User: The target is UspA, a universal stress protein from Nitrosococcus: MSAEFKIIIVPIDGSESSQRAARFGDSLAKATGRKMRFLYVFPATPNEVVGMSQLSREDIERAKEESARRALDKAHRAIGDPEREIEEQVLFGDPAEEIIRYIDYLAEQSEQPLVVMGRRGLSRIESLLLGSVSEKVIRYANGAVTIVQ

The starting design is a 67-residue minibinder: MEKVKHDGITYYIAKDKDGKPKLVVVVPEDATEKQLAKMMEILDRFAALGASEEAFEKLMKEIEESQ

The two are predicted to dock like this:
Amino acid sequence: MSAEFKIIIVPIDGSESSQRAARFGDSLAKATGRKMRFLYVFPATPNEVVGMSQLSREDIERAKEESARRALDKAHRAIGDPEREIEEQVLFGDPAEEIIRYIDYLAEQSEQPLVVMGRRGLSRIESLLLGSVSEKVIRYANGAVTIVQ
Amino acid sequence: MEKVKHDGITYYIAKDKDGKPKLVVVVPEDATEKQLAKMMEILDRFAALGASEEAFEKLMKEIEESQ
Repeated sequence: MSAEFKIIIVPIDGSESSQRAARFGDSLAKATGRKMRFLYVFPATPNEVVGMSQLSREDIERAKEESARRALDKAHRAIGDPEREIEEQVLFGDPAEEIIRYIDYLAEQSEQPLVVMGRRGLSRIESLLLGSVSEKVIRYANGAVTIVQ
Repeated sequence: MEKVKHDGITYYIAKDKDGKPKLVVVVPEDATEKQLAKMMEILDRFAALGASEEAFEKLMKEIEESQ
């Protein structure tokens, strides 16, 4: 019995890099029959936390939902298939930490996740130009990582 | 760290925080269905062989010999 990757996880942050990852992840999911899930992390930096302290809890939840929807809608548009139903997971915190924690959670549940991430969009000189989030995911998360150029 | 490039896809081993090998695959965004199928085969086999440096070396030799 082979140890198959059961779910493709694509971190989404609204960037063109994450949109390329979404297109690639969708192609991979379709070609292999595997599930795919978008993962959006609403960033909780010190500046954003300070700004949020001036808002009601309801306003904060609305801002999180709106930010997630904007980023996720870009990923869906990049795929360009309105009939495509893709699972979405929204988290809150530091992007690298939350992605790693989520991937490790899935691995503990025997989901065997494959992470598909975009690379920073620089020239074809590739070996030096991983983003800080992707570098941390490679170092700390369980399972294999695919980097889309 | 040694990298193996085959059919536009780059494979290499990185070490995670515990010193365990992790397969990293770098792909073009416009990979074909054939490239995707091969990539997934390699990923699945790496896991099935125990996700070790020995598994990586075996798989990369097969790729290079298959030309």

Where do they meet?

Advisor: The binder's third strand pairs with the target's strand at Val145 to Gln149. Its first helix lies across target Phe24, Leu28, Phe5 and Leu114, while its Lys22 reaches the target backbone around Ile138. Every structure and outcome here is computed, not measured.

User: What does Asp16Asn + Asp18Arg + Ala47Gln do?

Advisor: It comes out ahead in the prediction and becomes the baseline. In the binder's helix, Ala47 only grazes target Ala3, whereas the longer Gln47 reaches Glu4 and Phe5 and hydrogen-bonds to Gln112. Binder Asn16 adds a hydrogen bond to target Asn142, and Arg18 makes no lasting contact. The new polar contacts plausibly help, though no swap is isolated.

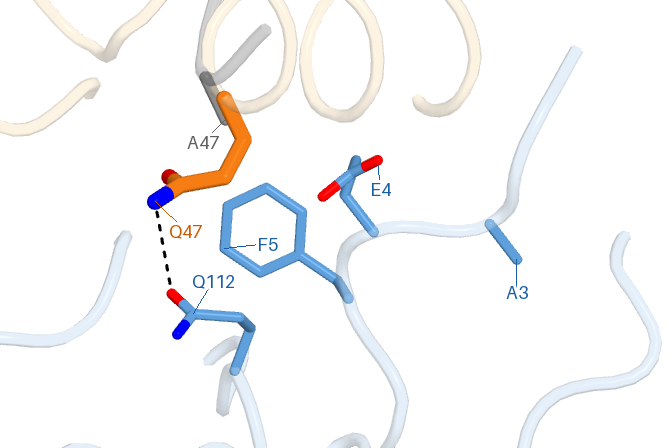
Ala47Gln beside target Ala3, Glu4, Phe5 and Gln112, with the old side chain gray, the new one orange and the target's residues blue. Each close-up shows one of several predicted models, with close polar atoms joined by dashes; some don't hold up in repeat predictions, and the text doesn't count them.

User: What about Tyr12Phe + Leu36Asn?

Advisor: That is a much poorer predicted binder. Binder Leu36 lies against target Phe24, Ser27, Leu28 and Ala31, and Asn36 keeps only Phe24 and Leu28. A polar amide probably suits this greasy patch badly. Binder Phe12 also changes the picture, picking up target Leu128.

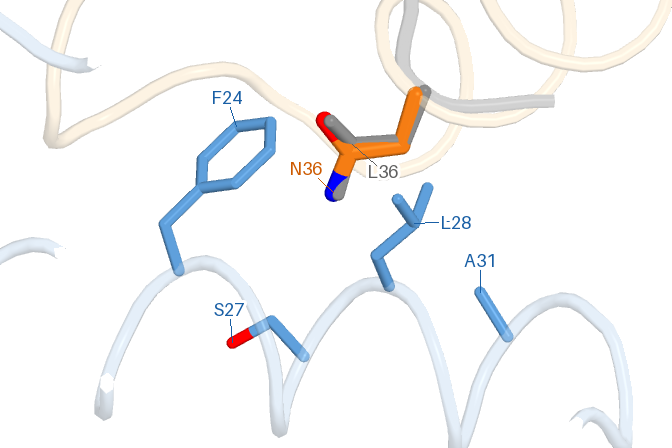
Leu36Asn with target Phe24, Ser27, Leu28 and Ala31.

User: And Lys17Arg + Leu36Tyr?

Advisor: The pair underperforms in silico. Binder Arg17 still touches target Tyr140, and Tyr36 meets the same residues as leucine. The bulkier ring may fit less well, but the contacts give no clear cause.

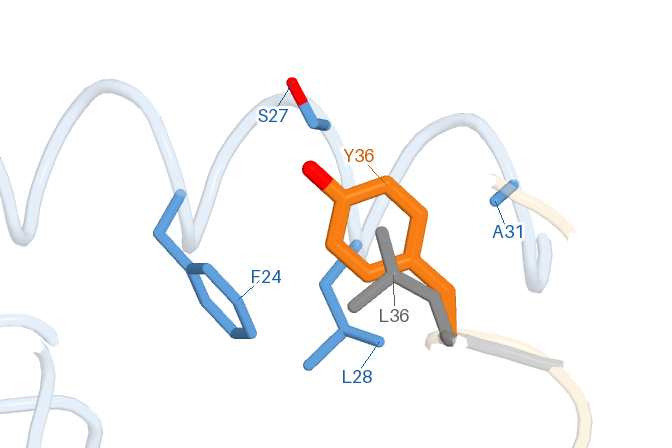
Leu36Tyr with target Phe24, Ser27, Leu28 and Ala31.

User: How does Lys17Glu + Val26Thr fare?

Advisor: It comes out behind in the prediction. In a binder loop, Glu17 keeps target Tyr140 and adds contact and a backbone hydrogen bond with Arg139. On the pairing strand, Thr26 touches target Gln149 just as valine does. Those contacts don't account for the decline.

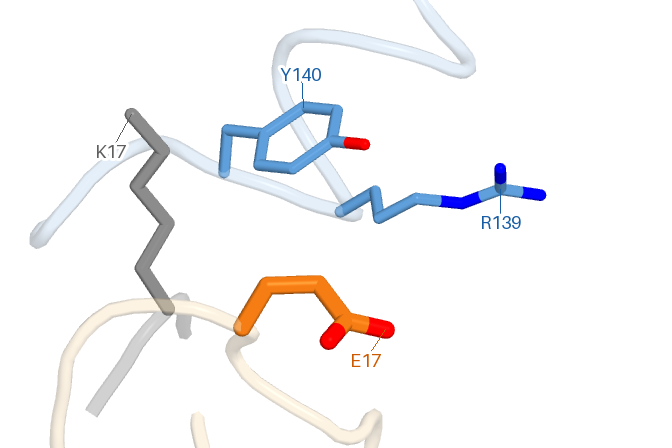
Lys17Glu near target Arg139 and Tyr140.

User: What happens with Lys22Arg + Val25Ile?

Advisor: It underperforms badly in silico. Binder Lys22 hydrogen-bonds to the backbone of target Val137, Ile138 and Ala141, where a helix ends. Arg22 bonds to Tyr140 and Ala141 instead and loses touch with Ile138. Lysine's compact amine may fit those carbonyls better. Binder Ile25 keeps its strand hydrogen bonds, but its extra bulk could also matter.

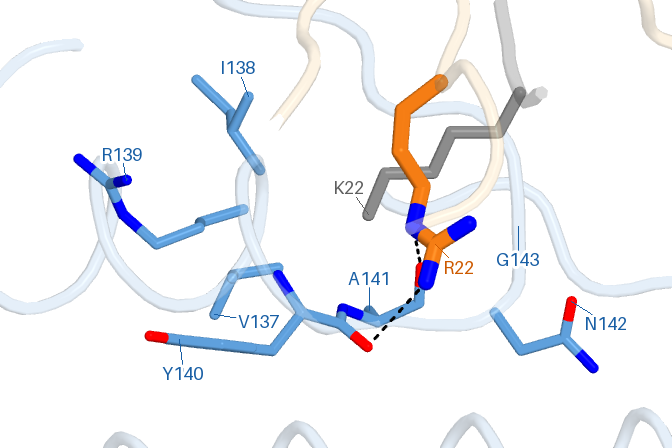
Lys22Arg beside target Val137 through Gly143.

User: And Lys20Arg + Val27Ala?

Advisor: This is a better predicted binder and the new baseline. Binder Ala27 gives up valine's contact with target Thr146 but keeps Phe24 and the backbone bonds to Ile147 and Gln149. Binder Met39 now reaches target Phe24, so the smaller side chain may let the helix settle. Binder position 20 has no stable contact either way, yet its swap could contribute.

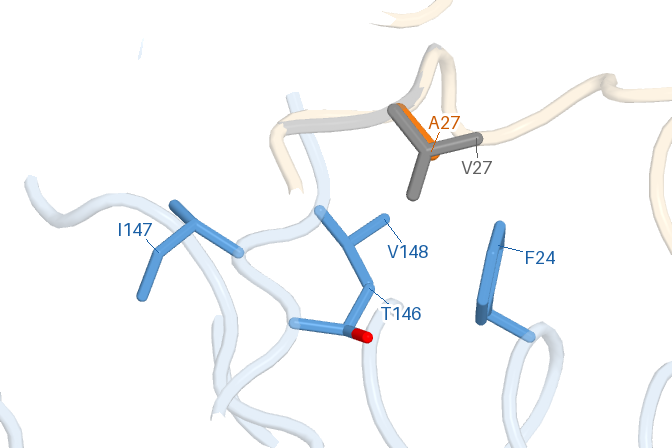
Val27Ala among target Phe24, Thr146, Ile147 and Val148.

User: What of Val26Tyr + Met40Leu + Leu43Asp?

Advisor: The variant comes out far behind in the prediction. Binder Leu43 rests against target Phe5 and Leu114, and Asp43 trades both for a salt bridge with Lys6. Putting a charge at this nonpolar spot is the likeliest cost. Binder Leu40 also loses target Leu114, while Tyr26 gains Leu130 and Ile147.

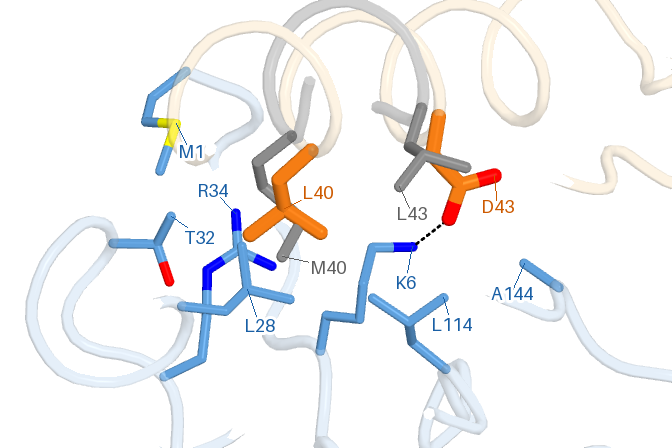
Met40Leu + Leu43Asp near target Lys6, Leu28, Thr32, Arg34 and Leu114.

User: How about Tyr12Trp + Val26Met?

Advisor: The prediction is about level, so the baseline stays. Binder Met26 adds target Ile147 to its Gln149 contact, while Trp12 loses tyrosine's faint touch on Ile138. Both strand positions seem to have room for larger side chains.

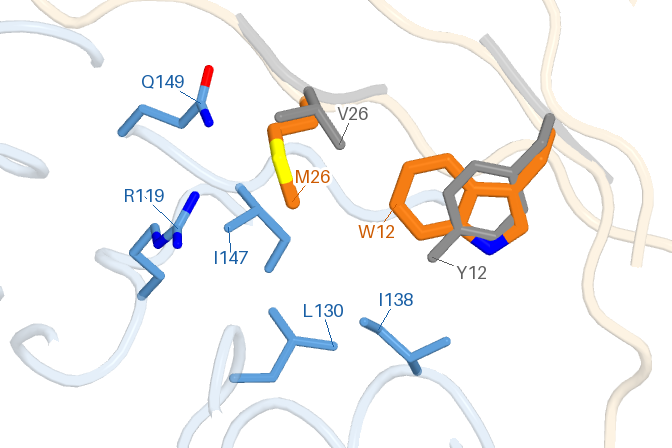
Tyr12Trp + Val26Met with target Leu130, Ile138, Ile147 and Gln149.

User: And Val25Ile + Val26His + Leu36Asn?

Advisor: A far poorer predicted binder results. Binder Asn36 holds only target Leu28, losing Phe24 and Ser27. His26 moves from target Gln149 to Ile147, and Ile25 keeps valine's contacts. Asn36 and Ile25 have each appeared in an earlier large drop, so either could be responsible.

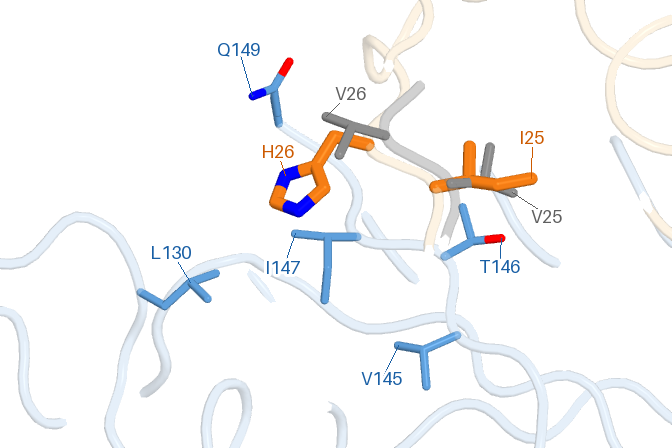
Val25Ile + Val26His along target Val145, Thr146, Ile147 and Gln149.

User: What does Lys17Met + Leu23Met + Glu33Pro do?

Advisor: It roughly ties with the baseline in silico. Binder Met17 keeps target Tyr140 and adds Arg139, while Pro33 only brushes Ala31, which glutamate rests against. Met23 keeps its bond to target Val145, a backbone interaction that needs no particular side chain.

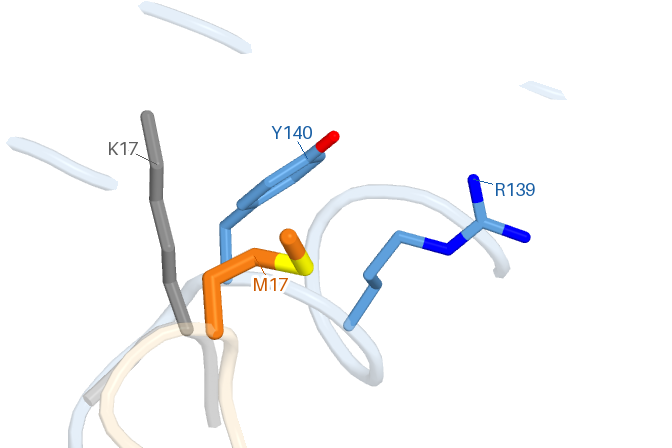
Lys17Met next to target Arg139 and Tyr140.

User: What about Val26Thr + Glu29Ala + Leu43Val?

Advisor: This combination underperforms in silico. In the loop after the pairing strand, binder Ala29 loses glutamate's salt bridge with target Arg20 and its backbone bond to Gln149. The shorter Val43 keeps target Phe5 but misses Leu114, and Thr26 stays against Gln149. Either the lost charge pair or the thinner packing could explain it.

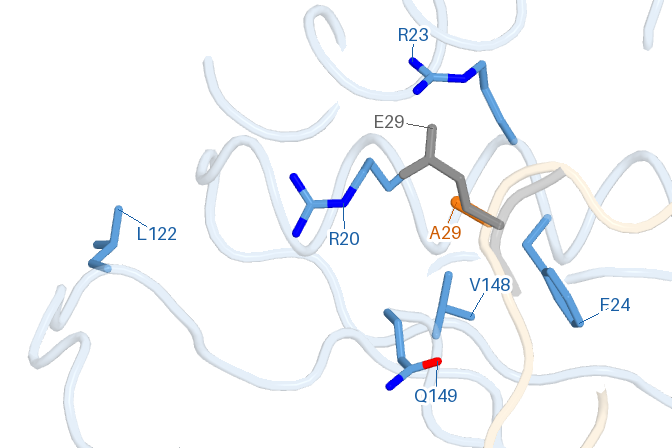
Glu29Ala near target Arg20, Arg23, Phe24 and Gln149.

User: And Met39Leu + Leu43Val?

Advisor: That comes out behind in the prediction. Binder Met39 spans target Phe24, Leu28 and Thr146, whereas Leu39 merely skims Phe24 and Thr146. Val43 again misses target Leu114. Both swaps reduce the helix's reach, and Val43 is shared with the previous decline, which suggests that length matters there.

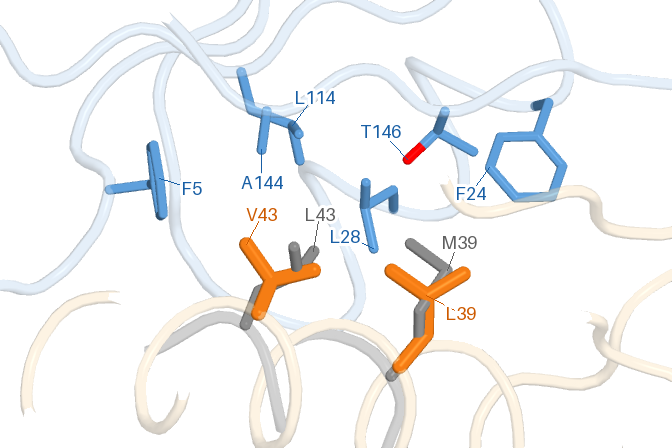
Met39Leu + Leu43Val facing target Phe5, Phe24, Leu28, Leu114 and Thr146.

User: How does Tyr12Ala + Met40Ala fare?

Advisor: It is about as good a predicted binder as the baseline, which stays. Binder Ala40 gives up target Leu28, Thr32, Arg34 and Leu114 and touches Phe5 instead, while Ala12 has no lasting contact. Methionine's broad contact apparently counts for less than it seems to.

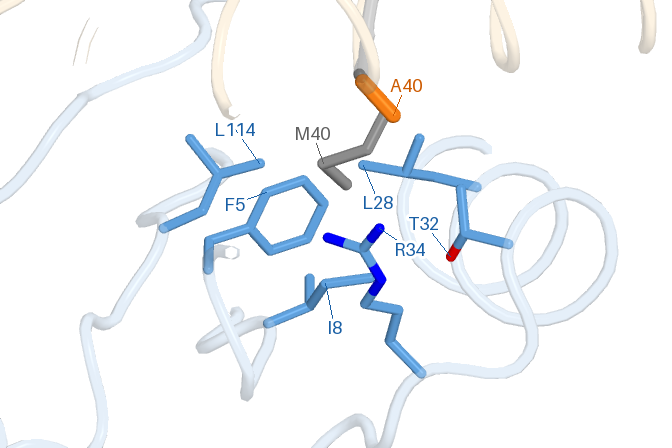
Met40Ala with target Phe5, Leu28, Thr32, Arg34 and Leu114.

User: What about Ala37Arg + Ser66Leu?

Advisor: The prediction hardly moves. Binder Ala37 only grazes target Thr32, and Arg37 reaches Ala31, probably at the rim of the interface. Position 66, in the binder's second helix, makes no stable contact before or after.

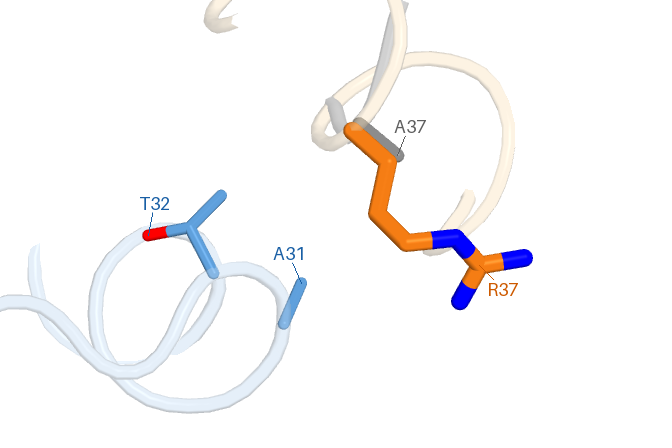
Ala37Arg beside target Ala31 and Thr32.

User: And Leu23Met + Val26Thr + Phe56Trp?

Advisor: It falls far behind in the prediction, and the binder cannot be placed reliably, so its new contacts are unknown. Met23 appears in an earlier tie, and Thr26 in milder declines. Phe56, in the binder's second helix, has no lasting target contact, so tryptophan might disturb the binder's own fold, but that is a guess.

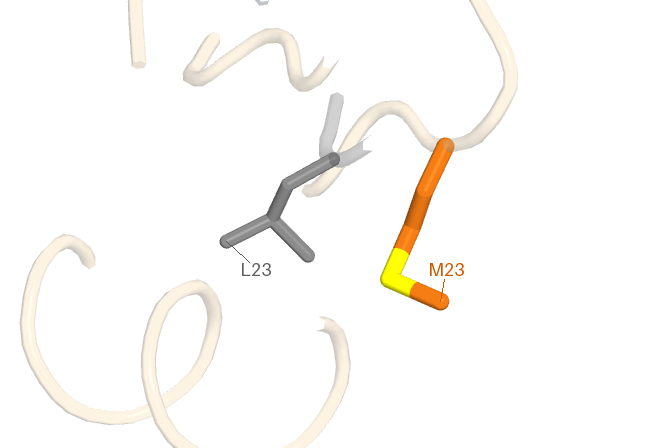
Leu23Met, with the variant laid onto the baseline's pose and no target residue close enough to draw.

User: What happens with Val26Thr + Ala37Gln + Met39Ile?

Advisor: It holds about even in silico. Binder Gln37 hydrogen-bonds to the backbone of target Ala31, Ile39 loosens its hold on Phe24 and Thr146 and loses Leu28, and Thr26 keeps Gln149. A gain may offset a loss, or Thr26 and a shorter residue at 39 may simply be tolerated.

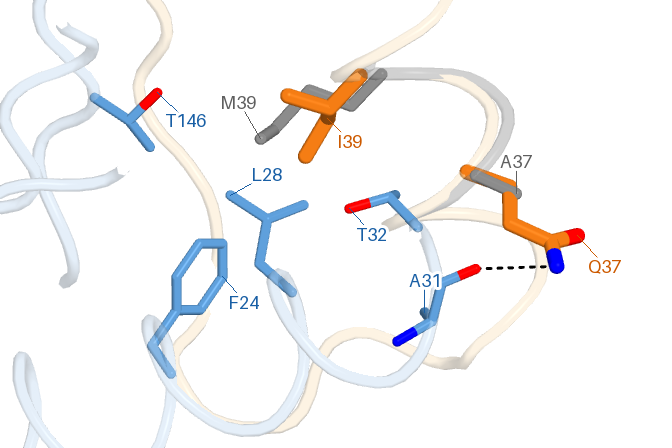
Ala37Gln + Met39Ile near target Phe24, Leu28, Ala31, Thr32 and Thr146.

User: And Asn16Asp + Arg18Tyr + Val26Leu?

Advisor: It comes out neither ahead nor behind in the prediction. Binder Asp16 loses the hydrogen bond to target Asn142, Tyr18 stays off the target, and Leu26 shifts from Gln149 to Ile147. The bond to Asn142 therefore looks dispensable.

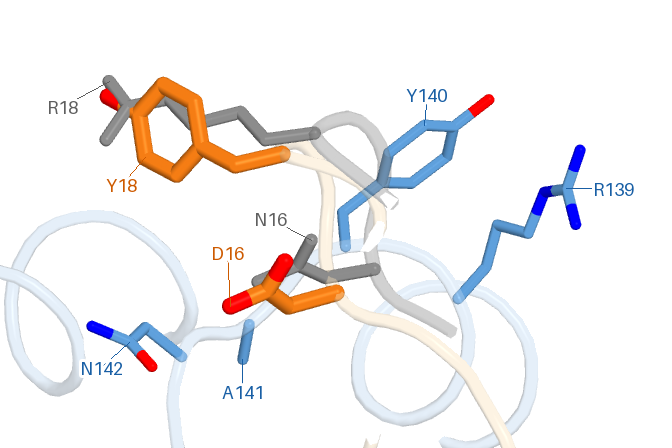
Asn16Asp + Arg18Tyr near target Arg139, Tyr140, Ala141 and Asn142.

User: Which design is best overall?

Advisor: The baseline carrying Asp16Asn + Asp18Arg + Lys20Arg + Val27Ala + Ala47Gln. It is a far better predicted binder than the start, with a confidently modelled interface: MEKVKHDGITYYIAKNKRGRPKLVVVAPEDATEKQLAKMMEILDRFQALGASEEAFEKLMKEIEESQ

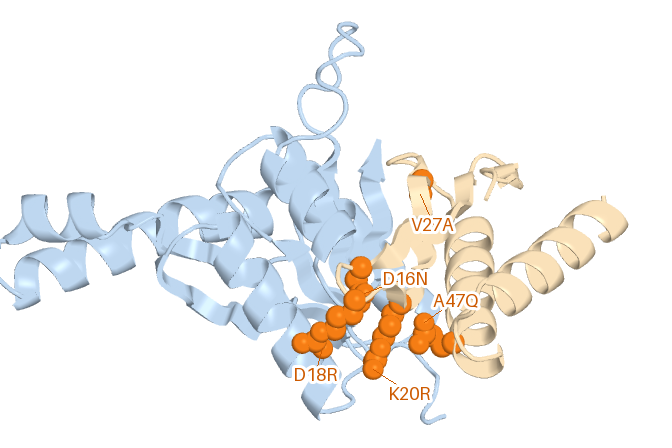
The final complex, with the target pale blue, the binder pale orange and the side chains that differ from the start as orange spheres.

User: So what does this target want from a binder?

Advisor: The predictions favor a strand whose positions 23, 25 and 27 pair with the backbone of target Val145, Ile147 and Gln149, with valine at 25 and a small residue at 27. Beside it, they favor a helix presenting binder Leu36 to target Phe24 and Leu28, and Leu43 to Phe5 and Leu114.

Polar contacts frame that core. Binder Lys22 meets the target backbone around Ile138, Glu29 pairs with target Arg20, and Gln47 bonds to target Gln112. Binder positions 12, 26, 37 and 40 appear more forgiving.

The predictions disfavor designs with asparagine or tyrosine at binder position 36, aspartate or valine at 43, arginine at 22, isoleucine at 25, alanine at 29 or tryptophan at 56. Every step combines swaps, so these preferences are inferred from patterns rather than shown one residue at a time.